The target is a metal-binding protein from Halosegnis, possibly a single domain of it: MRKQELLHVHALLAAVEQFCETTLDTEVDTETYERLRVRPNSIHASKRSHEDAVFALARALDESVTEPSASESVESTTELTAD

The starting design is a 94-residue minibinder: MSKKEILRAQIKFFLRILTRMIEEEGGEILLEFARNARELAEFGRLDVVFKKVAEKGAKEAETKSEKELAKSLAKDLPEELKEVKKKIKKKASQ

The predicted pose of the binder on its target:
Amino acid sequence: MRKQELLHVHALLAAVEQFCETTLDTEVDTETYERLRVRPNSIHASKRSHEDAVFALARALDESVTEPSASESVESTTELTAD
Amino acid sequence: MSKKEILRAQIKFFLRILTRMIEEEGGEILLEFARNARELAEFGRLDVVFKKVAEKGAKEAETKSEKELAKSLAKDLPEELKEVKKKIKKKASQ
């Protein structure tokens, strides 16, 4: 994949992330992406760096829009009393 | 389904199609799709991108591979962008 293509994809995914958080009120875990310190406007960053950023964003977005099976359990001592 | 649940499903399918284009080593199809989708995003119209992807998926998924859907989408987005630009320019030139 050419660097120009990666830059467009990177900017697009960043826009999708913002759409999820602002329009859908969907939290996106961008910690892995942010730690890479590569943004769409990092035009001097390597092709490999932009590749890593693109895959990190794509993974984060996929997880945020994929609802896991409802298996959240909250343990509380006050809830141990059953009818 | 709520409007947000529909959008999440649309975005998930969009990501699948985009990832498929990336895995196919990009090329002209990926560049055209990503460039036009990014421009639509800059006009605040990512909703148009997700809706178009969902429409193609609903109409063509039973008869086309994901690669063929990606090609069809790459051809359709330039037209959507032209329509959005036309509406914005018409409003600005009043």

The site is mostly helical. Target residues V9, L12, L13, V16, F19, L24, F55, L61 and V65 form a hydrophobic surface, bordered by polar H8, T26 and T66 and acidic E5, D25 and D62. The binder's first helix runs from target L24 to F55, its second lies against target H8 and L12, and its third covers target V16 and F19. All structures and binding outcomes here are computational predictions, not measurements.

## Mutant 1: positions 12 and 27

Changing K to E at position 12 and G to A at position 27 weakens predicted binding. Binder K12, in the first helix, forms a salt bridge with target D62 and a hydrogen bond with T66. Glutamate loses both and probably repels D62. In the binder's loop, A27 touches target M1 but lacks glycine's backbone hydrogen bond to target E5.

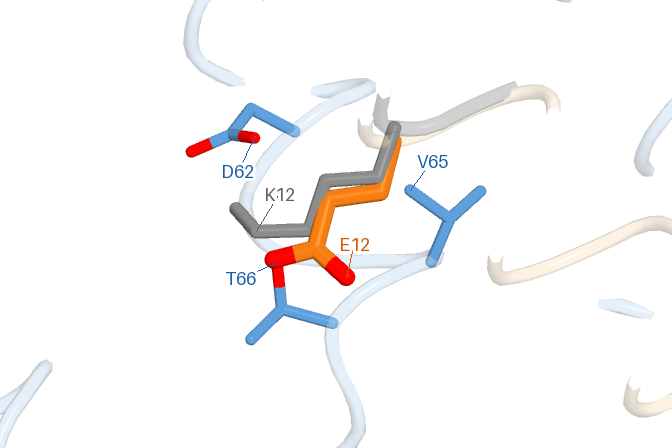
K to E at position 12, with the old side chain gray, the new one orange, and target D62, V65 and T66 blue. In every panel, a dashed line is a polar contact in that particular model; some don't hold up in repeat predictions, and the text doesn't count them.

## Mutant 2: positions 14 and 31

With F to L at position 14 and L to T at position 31, the mutant ranks far worse. In the starting design, binder F14 rests on target L12 and V16, and binder L31 on target E5 and H8. Smaller side chains may leave gaps, but the mutant cannot be placed reliably enough to tell.

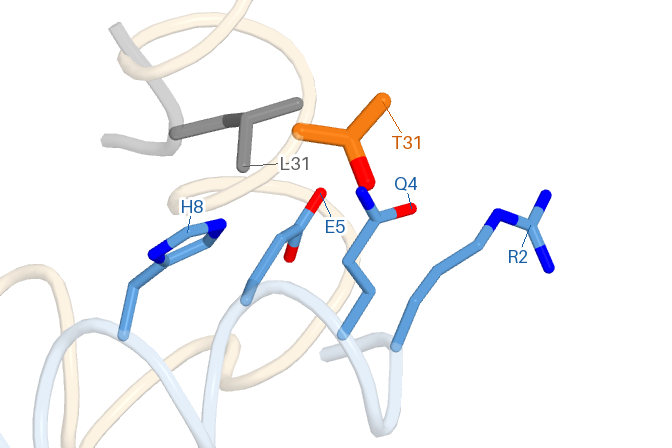
L to T at position 31, laid onto the earlier pose near target Q4, E5 and H8.

## Mutant 3: positions 8 and 18

R to F at position 8 and L to F at position 18 make predicted binding much weaker. Both first-helix rings add packing, F8 with target L24 and F18 with target V9 and L12. However, the hydrogen bonds to target T26 and T66 disappear, as do the salt bridges from binder K4 and K12 to target D25 and D62. The extra packing apparently cannot repay these polar losses.

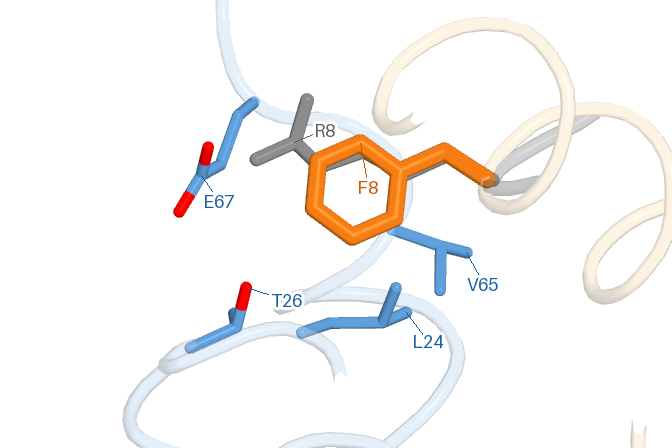
R to F at position 8 near target L24, T26 and V65, with the old binder laid onto the new pose.

## Mutant 4: positions 31 and 47

L to K at position 31 and D to E at position 47 strengthen predicted binding. In the second helix, K31 keeps leucine's contacts with target E5 and H8, and its charge may suit the acidic E5. In the third helix, the longer E47 lies against target F19, which aspartate only grazes.

Either edit could explain the gain, which comes even though binder F14 loses target V16 and binder R38 loses its hydrogen bond to target H8. Both edits carry forward in the best design so far.

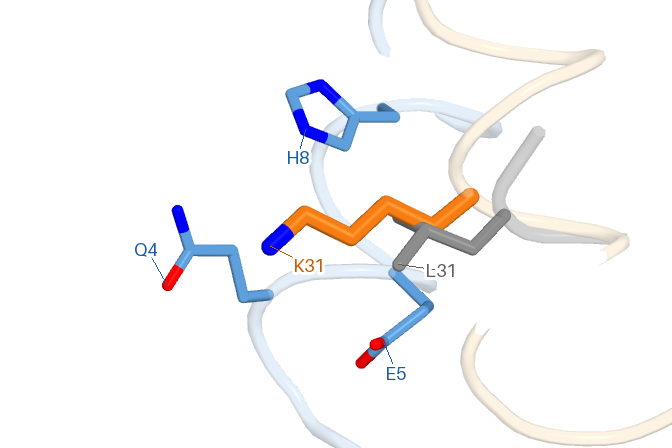
L to K at position 31, beside target Q4, E5 and H8.

## Mutant 5: positions 14 and 50

The mutant with F to Y at both positions 14 and 50 ranks far worse than the best design so far. Before the edits, binder F14 meets target L12, and binder F50 covers target V16 and F19. Burying a hydroxyl on this nonpolar surface could be costly, though no dependable pose emerges to show it.

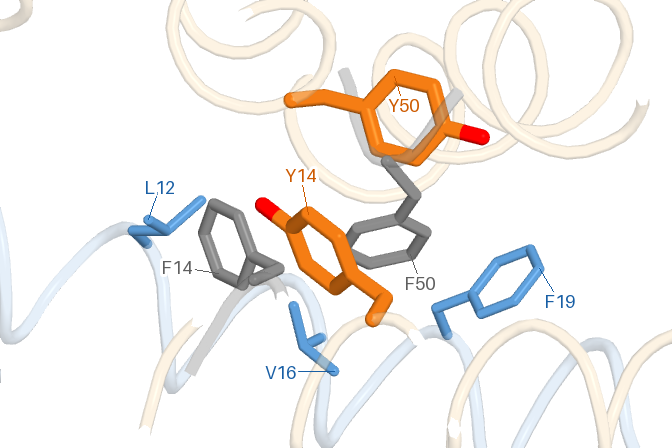
F to Y at positions 14 and 50, with target L12, V16 and F19.

## Mutant 6: positions 12 and 38

Predicted binding is weaker with K to E at position 12 and R to W at position 38. Binder E12 keeps a hydrogen bond to target T66 this time, but again gives up the salt bridge to D62. Binder W38 simply touches target A11, as arginine does, so the lost charge pair is the likelier cause.

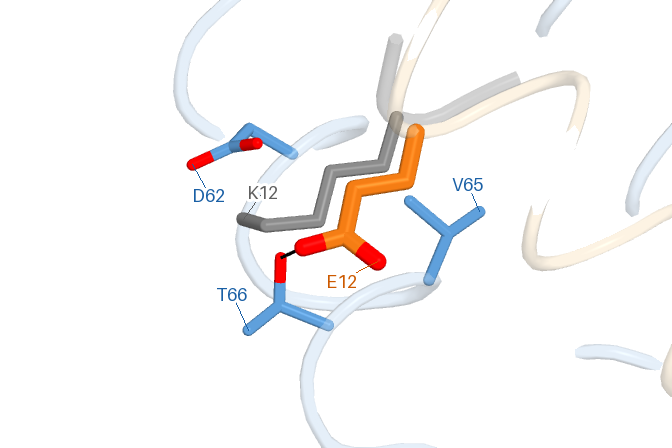
K to E at position 12, beside target D62, V65 and T66.

## Mutant 7: positions 4 and 18

K to W at position 4, together with L to F at position 18, ranks far worse. Binder W4 stays against target L24 but cannot form lysine's salt bridge to D25. Binder F18 again spreads onto target V9 and L12, while binder F14 loses its hold on L12, suggesting that the new ring crowds its neighbour.

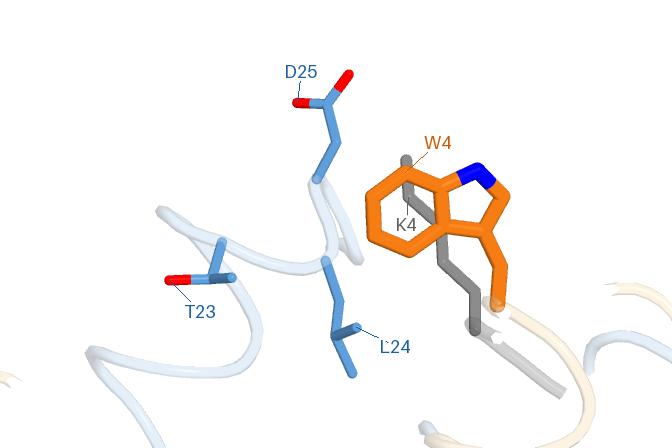
K to W at position 4, beside target T23, L24 and D25.

## Mutant 8: positions 14 and 31

After F to M at position 14 and K to Q at position 31, predicted binding is much weaker. Methionine replaces a flat ring against target L12 with a flexible chain, and glutamine removes the positive charge near target E5. Either could matter, but the mutant's placement is too uncertain to reveal new contacts.

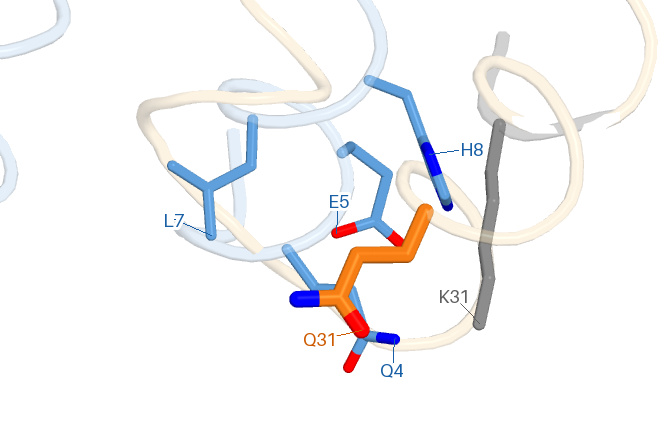
K to Q at position 31, laid onto the earlier pose near target Q4, E5 and H8.

## Mutant 9: positions 18 and 47

Pairing L to T at position 18 with E to K at position 47 gives a worse ranking. The short, polar T18 loses leucine's contact with target L13, whereas K47 still reaches target F19. Lost hydrophobic packing is a plausible cause, despite new contacts from binder F14 to target V16 and binder T19 to target F55.

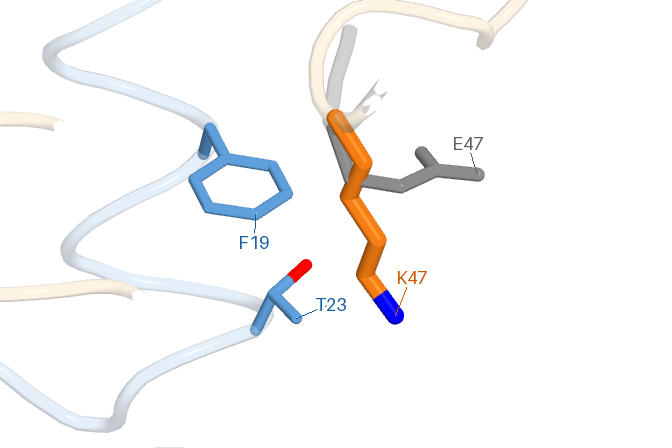
E to K at position 47, beside target F19 and T23.

## Mutant 10: positions 14 and 50

F to W at position 14 and F to M at position 50 sharply weaken predicted binding. No convincing complex emerges. The patch formed by target L12, V16 and F19 may prefer phenylalanine's shape, since smaller, larger and more polar replacements at binder position 14 all accompany large drops. None, however, is tested alone.

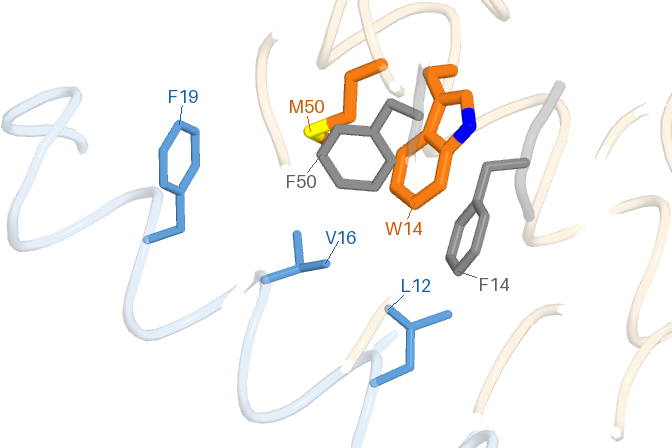
F to W at position 14 and F to M at position 50, with target L12, V16 and F19.

## Mutant 11: positions 8 and 31

With R to Y at position 8 and K to F at position 31, the design ranks far worse. Binder Y8 keeps a hydrogen bond to target T26 and packs more widely, while F31 loses target H8. The binder shifts, and the salt bridges to target D25 and D62 break. Phenylalanine at position 8 accompanies the same breaks, so a ring here may disturb the neighbouring lysines.

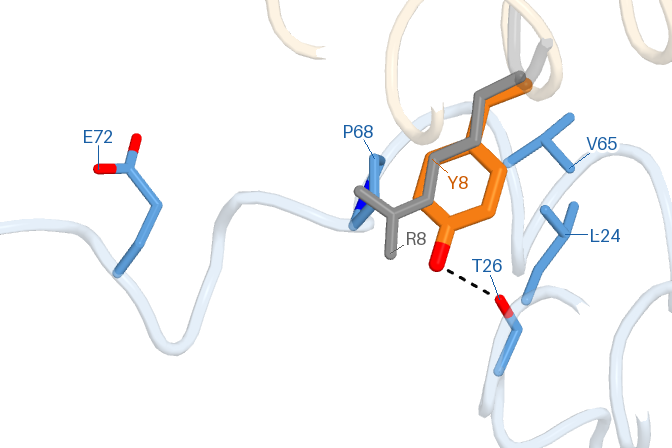
R to Y at position 8, near target L24, T26, V65 and P68.

## Mutant 12: positions 5 and 29

Predicted binding is stronger with E to K at position 5 and I to E at position 29. Neither new residue holds a lasting contact with the target. The binder's old E5, however, sits near target E72, so lysine probably relieves a repulsion. Binder F14 also regains target V16. The contacts reveal no role for position 29, in the second helix. Both edits join the best design so far.

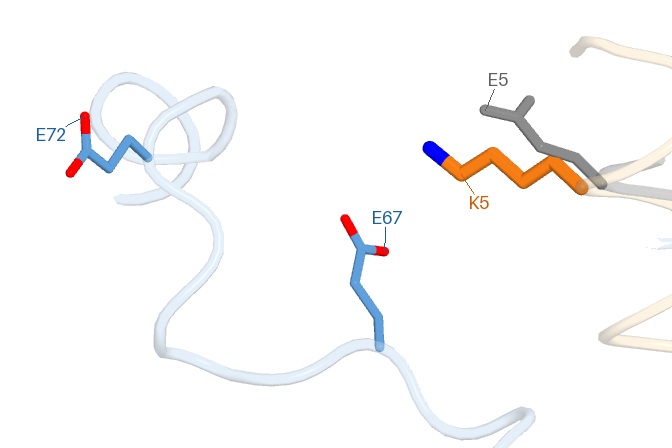
E to K at position 5, with target E67 and E72.

## Mutant 13: positions 35 and 40

R to K at position 35 and L to I at position 40 rank far worse. Binder R35 lies against target H8, whereas K35 only brushes target E5. The binder shifts, I40 now meets H8, and the first helix loses contacts with target M1, V9 and V16. Arginine's flat end group may help seat the second helix.

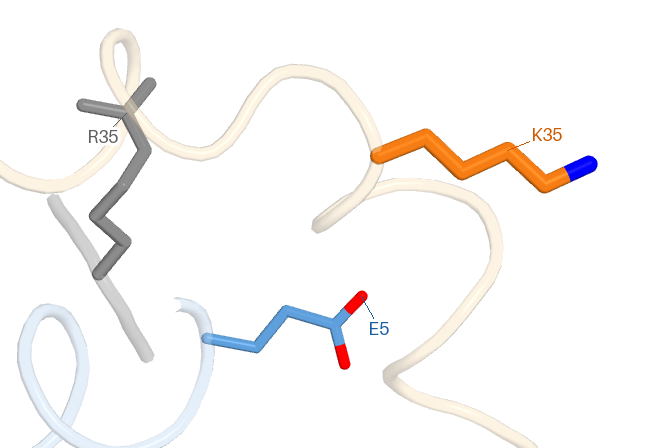
R to K at position 35 near target E5, with the old binder laid onto the new pose.

## Mutant 14: positions 33 and 35

Combining F to I at position 33 with R to K at position 35 leaves predicted binding much weaker. Binder K35 has no steady partner, and binder K31 and A34 also lose target H8. This again suggests a role for arginine, although position 33, off the interface before and after, may contribute.

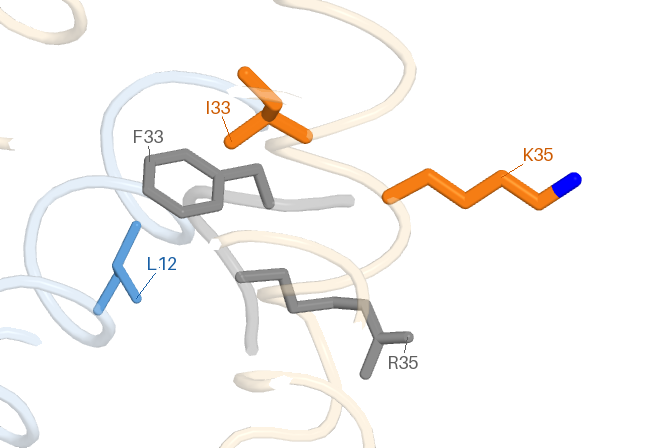
F to I at position 33 and R to K at position 35, with target L12 and the old binder laid onto the new pose.

## Mutant 15: positions 11 and 25

The mutant carrying I to R at position 11 and E to D at position 25 ranks far worse. Binder I11 nestles against target F19 and V65, where a charge would be hard to bury. In the loop, the shorter aspartate may miss glutamate's hydrogen bond to the backbone of target M1. Without a reliable pose, both explanations remain inferences.

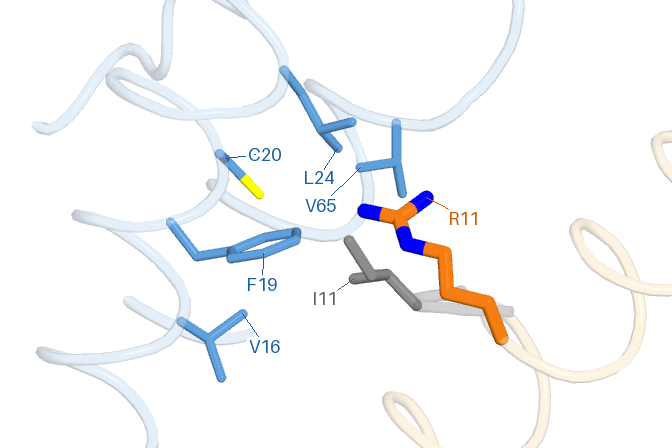
I to R at position 11, laid onto the earlier pose near target F19, L24 and V65.

## Mutant 16: positions 33 and 45

Predicted binding is far weaker after F to I at position 33 and R to E at position 45. Neither position steadily touches the target before or after, so direct contacts do not explain this. The pose moves, and binder F14 and I22 lose target V16 and M1, respectively. The edits may disturb how the binder's own helices pack.

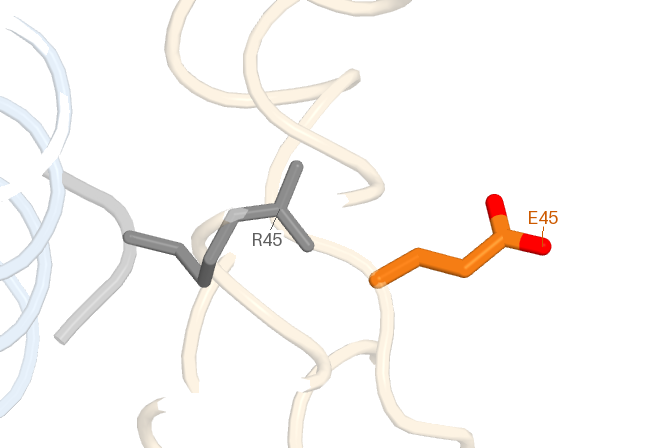
R to E at position 45, with the old binder laid onto the new pose and no target residue close enough to draw.

## What this target wants

The best design overall is mutant 12, which ranks far better than the start and has a confidently predicted interface. It carries E to K at position 5, I to E at position 29, L to K at position 31 and D to E at position 47.

Its sequence is: MSKKKILRAQIKFFLRILTRMIEEEGGEELKEFARNARELAEFGRLEVVFKKVAEKGAKEAETKSEKELAKSLAKDLPEELKEVKKKIKKKASQ

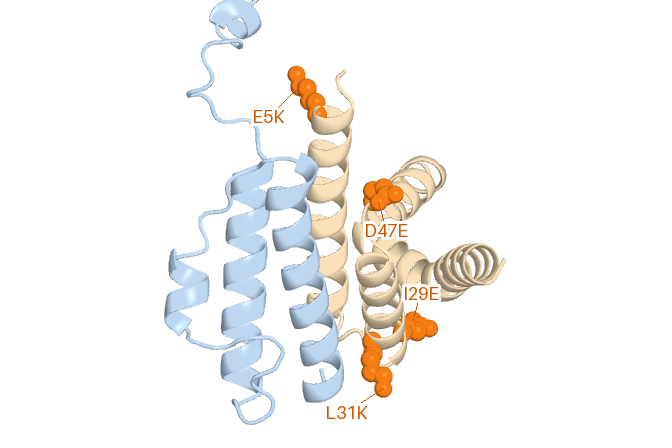
The final complex, with the target pale blue, the binder pale orange and the changed side chains as orange spheres.

The predictions favor a closely fitted hydrophobic centre. Binder L7, I11, F14, L15, L18 and I22 supply it from the first helix, and L46 and F50 from the third. Phenylalanine appears to suit positions 14 and 50, leucine position 18, and a side chain long enough to reach target F19 position 47.

At the rim, they favor long, positive side chains: binder K4 and K12 pair with target D25 and D62, binder R8 hydrogen-bonds to target T26, and binder K31 and R35 lie against target H8, with K31 also beside target E5.

They argue against acids at binder positions 5 and 12, rings at 4, 8 and 18, polar groups in the centre, and lysine at 35. Even F33, off the interface, may be worth preserving. Because every edit comes paired with another, each single-position preference remains an inference.